The target is the EIF-4F 25 kDa subunit from Oikopleura dioica: MSDTVTTNEVVEEVPKEQGDQKEEAKEAHVNGNDDAATNEENLHPLESAWDFWYLSADKTKEWEERMTKVMTFNTVEDFWACYHHVSLPSKLSVGSDYMIFKSGIAPKWEDSKNEDGGKWVLETDKKYRCNVDGSWLETLLGCIGEGFEEGGEYVNGAVVQIRKRVDRLQLWTAEIPEPNAAVSLGRQFKKKLNIPDGLKVKYNVHKDAITRKGSTLAARHTV

The starting design is a 64-residue minibinder: MKKKKKKKEIEELIWFEQIDSLFFKYGSNMSRKDFREFIENYYGFDYEEVDDFFAYRRRRRRRR

Backbone model:
Amino acid sequence: MSDTVTTNEVVEEVPKEQGDQKEEAKEAHVNGNDDAATNEENLHPLESAWDFWYLSADKTKEWEERMTKVMTFNTVEDFWACYHHVSLPSKLSVGSDYMIFKSGIAPKWEDSKNEDGGKWVLETDKKYRCNVDGSWLETLLGCIGEGFEEGGEYVNGAVVQIRKRVDRLQLWTAEIPEPNAAVSLGRQFKKKLNIPDGLKVKYNVHKDAITRKGSTLAARHTV
Amino acid sequence: MKKKKKKKEIEELIWFEQIDSLFFKYGSNMSRKDFREFIENYYGFDYEEVDDFFAYRRRRRRRR
């Protein structure tokens, strides 16, 4: 079981070298513990391959140039390597995003697998920003572990956004033909993140945001 | 030409041309408020940056 060592240094890792690849083996035994380090056959495959993306806040570049595919992973081990390589969302500049999407789906609403769908959105007050990092990890684990039941087959990806007035955590989906499945997914998302009943999570359809009815920004579902 | 000022103005124009392109594509039928929310949500420009775009756009239109 890998563990606590990474969380202790969570303080800040902005685009950086690694604070600590020198995690010297606390226990200099030779065989008892190196099974995890040397057993490539024990890699734990995920159900899907995922791409991890970063959107830079550098607005002197066009949006497509701000977007970088950081890593593709399809094993639990490669997921953790990716996760530990990048900074926590709370350390990102305002205007930045992290995203994961199933490989083959571009991280934008215009992608053919996203454009008729939507997103479950949790908005958080900046005073709760430490919760963003934990909620992001729970969301990642729910996605890569296929941890959503009803409605989970429509999940395409997840996004965390660092913005000036709020931060957002989002679960993106294809078109969900049954409203009950969409609502079930949202309730599961809210529960997995331990969101209090008084905070609402809303499902927004991407195409609604770009029509004239956008001014009425009514979520298709609220939980 | 004033190299230092021109370089900074060119960088700011890059933001505004991105927002202008999106405004042309999606925003002509939105209220200013709705467009601001759309751009902040999907493209990461904060409300003040979009408001600055509208001020810039107003100046450009006067000179047209």

The target site is built from loops, strands and short helical stretches. It includes basic residues (Lys59, Lys119, Arg163, Lys164, Arg168), acidic ones (Glu62, Glu110) and aromatic or nonpolar ones (Trp63, Trp109, Trp172, His206, Ile210). The binder meets it with three helices and their connecting loops.

All structures and binding effects here are computed, so experiments might show something different. Each variant is made from, and compared with, the best design so far, called the current lead.

## Variant 1: positions 40 and 44

What happens when the binder takes both Glu40→Ile in helix 2 and Gly44→Arg in the following loop?

Result: Predicted affinity falls sharply. Glu40 originally forms salt bridges with target Arg163 and Arg168, while the Gly44 backbone hydrogen-bonds to target Lys59. The variant cannot be placed reliably on the target, so its contacts are unknown, and neither substitution can be blamed alone.

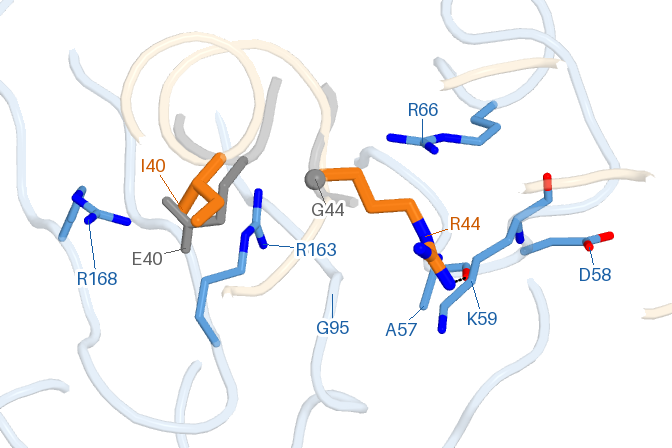
Glu40→Ile and Gly44→Arg near target Lys59, Arg163 and Arg168, with old side chains gray, new ones orange and target residues blue. These views use one predicted model apiece and draw its polar contacts as dashes; a bond that most other predictions lack is treated as absent in the text.

## Variant 2: position 48

How does Glu48→Phe in helix 3 affect the design?

Result: The variant is predicted to bind more weakly. Glutamate pairs with the positive charge of target Lys164, whereas the uncharged ring only grazes it. Losing this salt bridge probably matters, though binder Gly44 also loses its hydrogen bond to target Lys59.

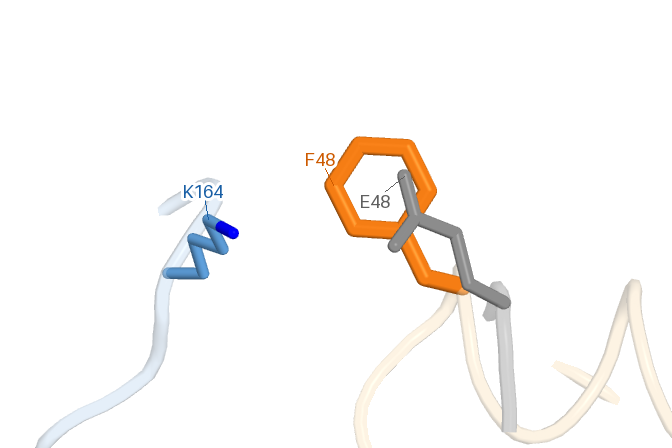
Glu48→Phe beside target Lys164.

## Variant 3: position 26

What follows from Tyr26→Lys in helix 1?

Result: Predicted binding is reduced, and the starting design remains the current lead. Tyrosine rests against target Trp109 and Ile210, but lysine merely brushes target Glu110. A flexible, charged chain seems a poor replacement for a ring on this nonpolar surface. Other contacts also disappear, including the salt bridge from binder Glu40 to target Arg163.

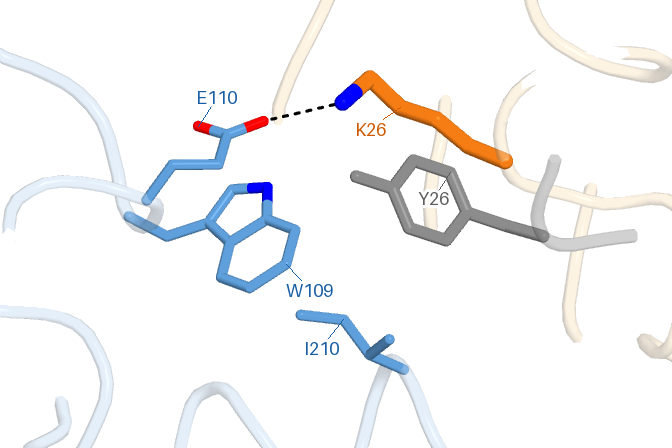
Tyr26→Lys with target Trp109, Glu110 and Ile210.

## Variant 4: position 15

What does Trp15→Ile do in helix 1?

Result: Predicted affinity rises, and Ile15 is carried forward. Tryptophan lies against target Lys59, while isoleucine contacts both Lys59 and Thr60, suggesting that the smaller, branched chain fits this loop better. The gain comes even though binder Gln18 loses its hydrogen bond to the target Lys59 backbone and binder Glu40 its salt bridge to target Arg163.

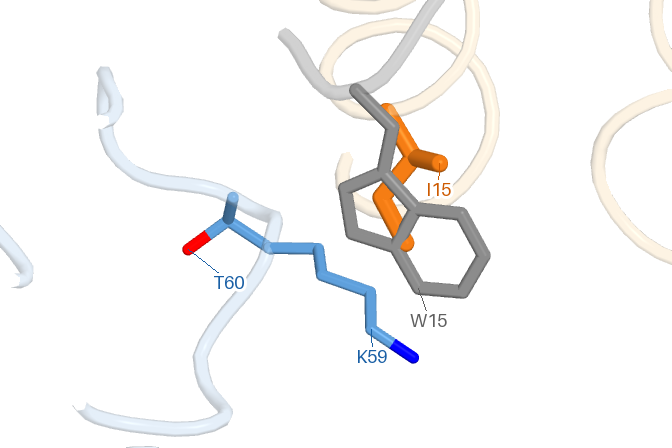
Trp15→Ile beside target Lys59 and Thr60.

## Variant 5: position 40

How does the design fare with Glu40→Leu in helix 2?

Result: The predicted effect is strongly negative, so Glu40 stays. Leucine preserves the backbone hydrogen bond and packing with target Arg163 but cannot form the salt bridge to target Arg168. Other contacts shift: binder Glu37 now pairs with Arg168, and binder Asn41 loses hydrogen bonds to target Lys119 and Arg163. The charge at position 40 appears hard to replace.

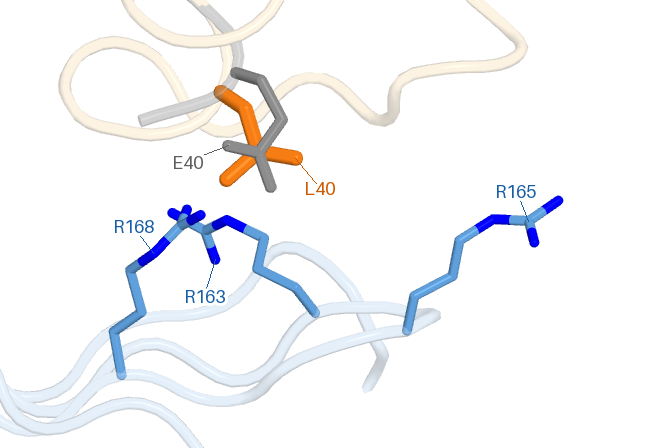
Glu40→Leu among target Arg163, Arg165 and Arg168.

## Variant 6: position 18

What is the effect of shortening a helix 1 side chain with Gln18→Asn?

Result: The variant is predicted to bind more tightly and becomes the current lead. With Ile15 present, glutamine only leans on target Glu62. Asparagine instead hydrogen-bonds to the backbone of target Lys59, so the shorter amide may be better placed to reach this loop.

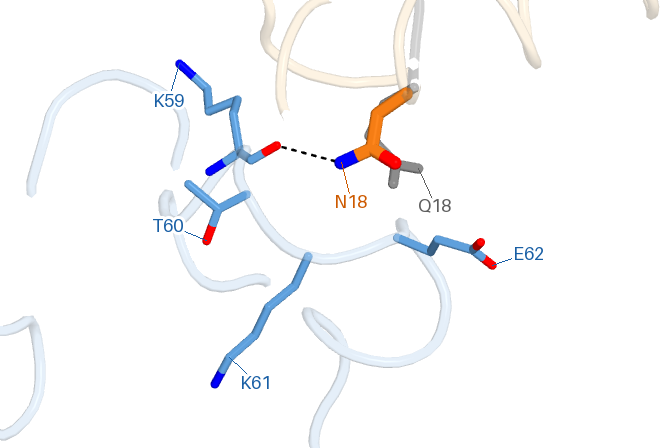
Gln18→Asn alongside target Lys59, Thr60, Lys61 and Glu62.

## Variant 7: positions 34 and 42

What comes of combining Asp34→Asn and Tyr42→Lys in helix 2?

Result: The pair is computed to be highly unfavorable, and neither is kept. Tyr42 nestles against target Trp109, Trp172 and His206 and hydrogen-bonds to that histidine. Lysine trades all this for a salt bridge with target Glu110, which loses its hydrogen bond to binder Tyr26. Asp34 hardly reaches target Ser215, whereas Asn34 hydrogen-bonds to the target Gly214 backbone. Lost aromatic packing is the likelier cause, but this variant does not separate the two substitutions.

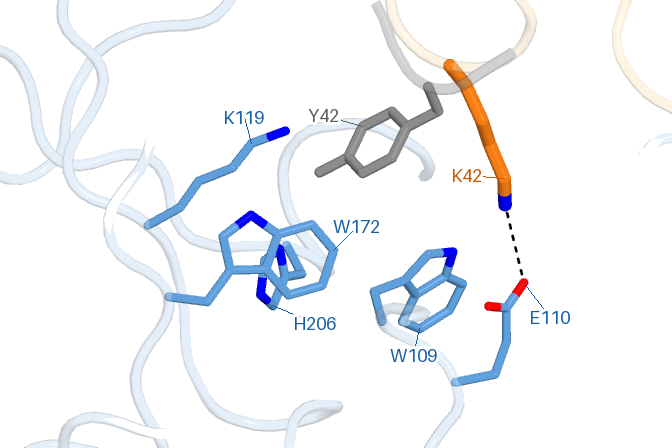
Tyr42→Lys with target Trp109, Glu110, Trp172 and His206.

## Variant 8: position 21

What does Ser21→Lys bring to helix 1?

Result: Predicted binding is essentially unchanged, and the current lead stands. Serine has no stable target contact, while lysine reaches target Glu62 to form a salt bridge. The cost of ordering a long side chain and displacing water may offset the attraction.

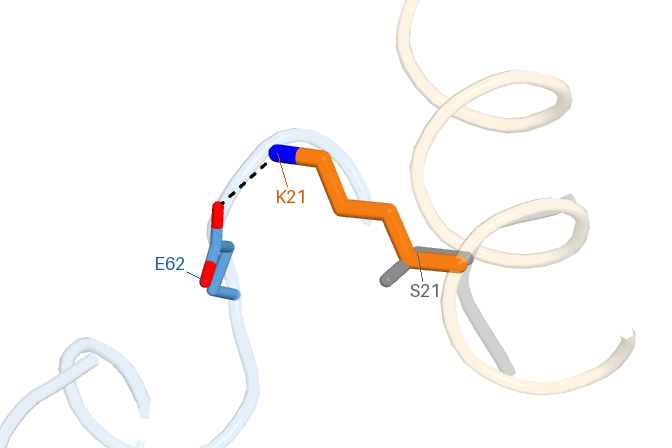
Ser21→Lys beside target Glu62.

## Variant 9: positions 21 and 41

What if Ser21→Lys is paired with Asn41→Asp in helix 2?

Result: Predicted binding is improved, and both substitutions join the current lead. Lys21 again pairs with target Glu62. Asp41 turns a hydrogen bond with target Lys119 into a salt bridge, retains its backbone hydrogen bonds to target Gln161 and Arg163, and adds side-chain ones to target Gln161 and Gln170. Since Lys21 alone makes little difference, the gain likely comes from Asp41, either by itself or in concert with Lys21.

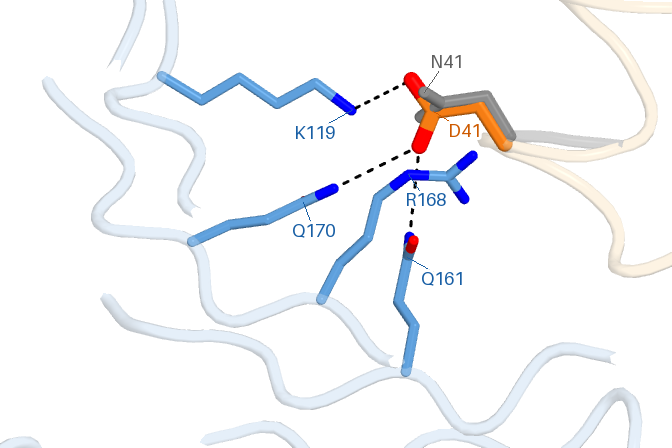
Asn41→Asp with target Lys119, Gln161, Arg168 and Gln170.

## Variant 10: position 40

How does a shorter acid, Glu40→Asp, perform in helix 2?

Result: Predicted affinity holds about level, and Glu40 is retained. Aspartate gives up packing against target Arg163 but keeps the backbone hydrogen bond to it and the salt bridge to target Arg168. Set beside the leucine variant, this suggests that charge matters more here than length.

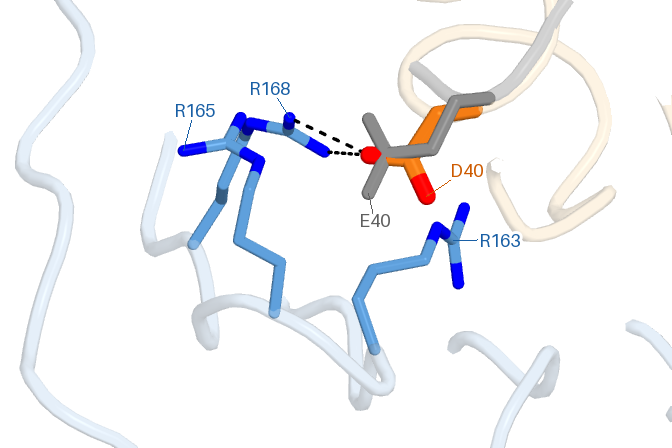
Glu40→Asp among target Arg163, Arg165 and Arg168.

## Variant 11: position 29

What happens with Asn29→Leu in the loop after helix 1?

Result: The predicted effect is neutral, so Asn29 stays. Asparagine skims target Lys213, whereas leucine settles against target Ile210. Binder Phe38 gains contact with target Ala209, but binder Asn18 loses a hydrogen bond to the target Thr60 backbone. These changes may cancel out.

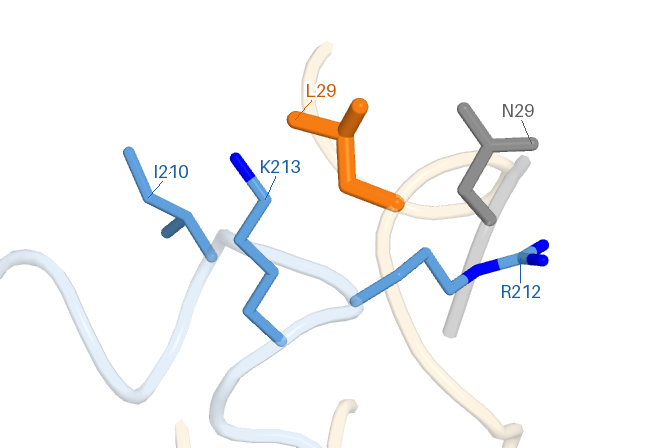
Asn29→Leu near target Ile210, Arg212 and Lys213.

## Variant 12: position 45

Does Phe45→Tyr, in the loop after helix 2, make a difference?

Result: Predicted affinity scarcely moves, and the substitution is dropped. Either ring lies against target Lys59, and the added hydroxyl finds no evident partner. Binder Asn18 again loses its bond to target Thr60.

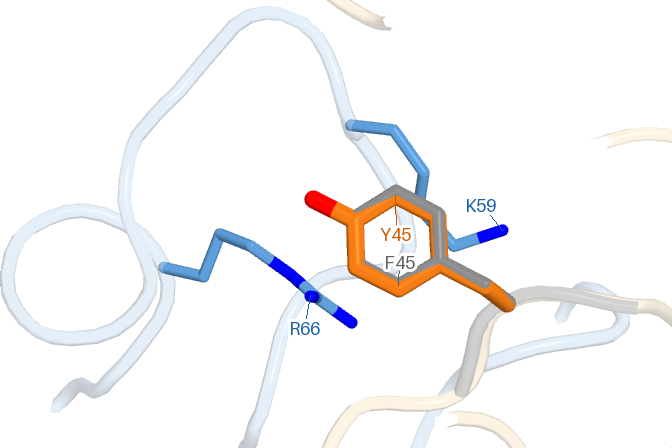
Phe45→Tyr beside target Lys59 and Arg66.

## Variant 13: position 34

How does the design respond to Asp34→Ser in helix 2?

Result: Predicted binding stays much the same, and Asp34 remains. Aspartate makes only glancing contact with target Gly214 and Leu217, while serine hydrogen-bonds to the target Ser215 backbone. That bond may simply replace one to water.

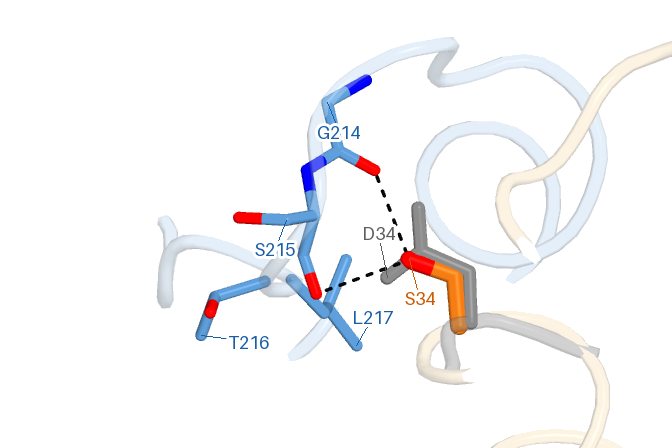
Asp34→Ser near target Gly214, Ser215 and Leu217.

## Variant 14: position 30

What does Met30→Leu do in the loop after helix 1?

Result: The substitution is computed to be roughly neutral and is not kept. Both side chains sit against target Ile210, which seems to accept either nonpolar shape.

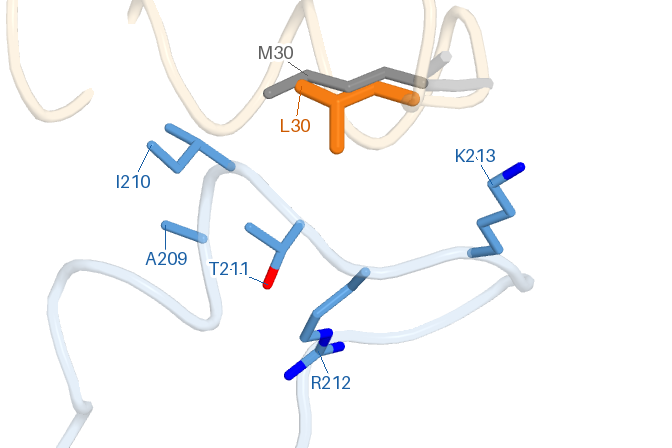
Met30→Leu near target Ala209, Ile210 and Thr211.

## Variant 15: position 28

What is the effect of Ser28→Asp in the same loop?

Result: Predicted binding is effectively unchanged, and Ser28 stays. Neither residue makes lasting contact with the target, so the added charge presumably has little to act on.

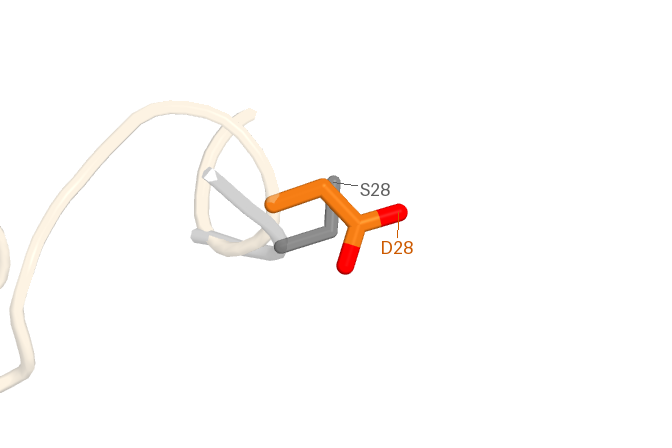
Ser28→Asp, with no target residue close enough to be drawn.

## What the predictions favor

The best design overall is variant 9, which carries Trp15→Ile, Gln18→Asn, Ser21→Lys and Asn41→Asp. Its interface is modelled with confidence, and it is predicted to bind far more tightly than the starting design.

Its sequence is: MKKKKKKKEIEELIIFENIDKLFFKYGSNMSRKDFREFIEDYYGFDYEEVDDFFAYRRRRRRRR

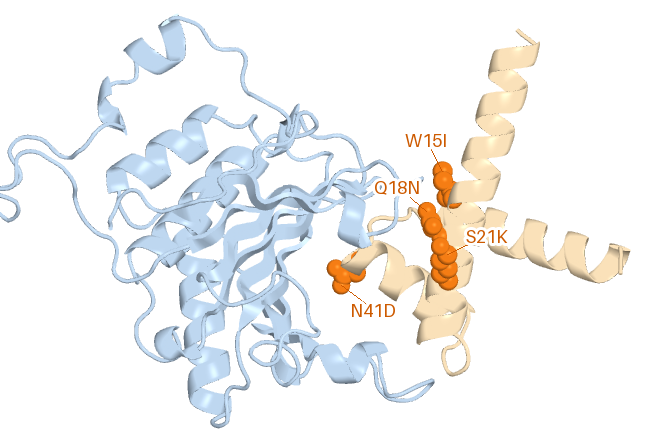
The final complex, with the target pale blue, the binder pale orange and side chains that differ from the start as orange spheres.

The predictions favor acidic binder residues facing the target's basic ones: Glu or Asp at 40 for Arg168, Asp at 41 for Lys119, and Glu at 48 for Lys164. Along the target's Lys59–Thr60 loop, they favor compact side chains, with a branched nonpolar one at binder position 15 and a short amide at 18.

Aromatic packing also appears to carry the interface. Binder Tyr42 sits among target Trp109, Trp172 and His206, while binder Tyr26, Phe38 and either Met or Leu at 30 cover target Ile210.

The predictions argue against replacing the acids at binder positions 40 and 48 with nonpolar residues, and against lysine at 26 and probably 42. Extra contacts from positions 21, 29 or 34 bring no clear predicted gain on their own, so the modelled priority is to preserve the central charge pairs and aromatic packing.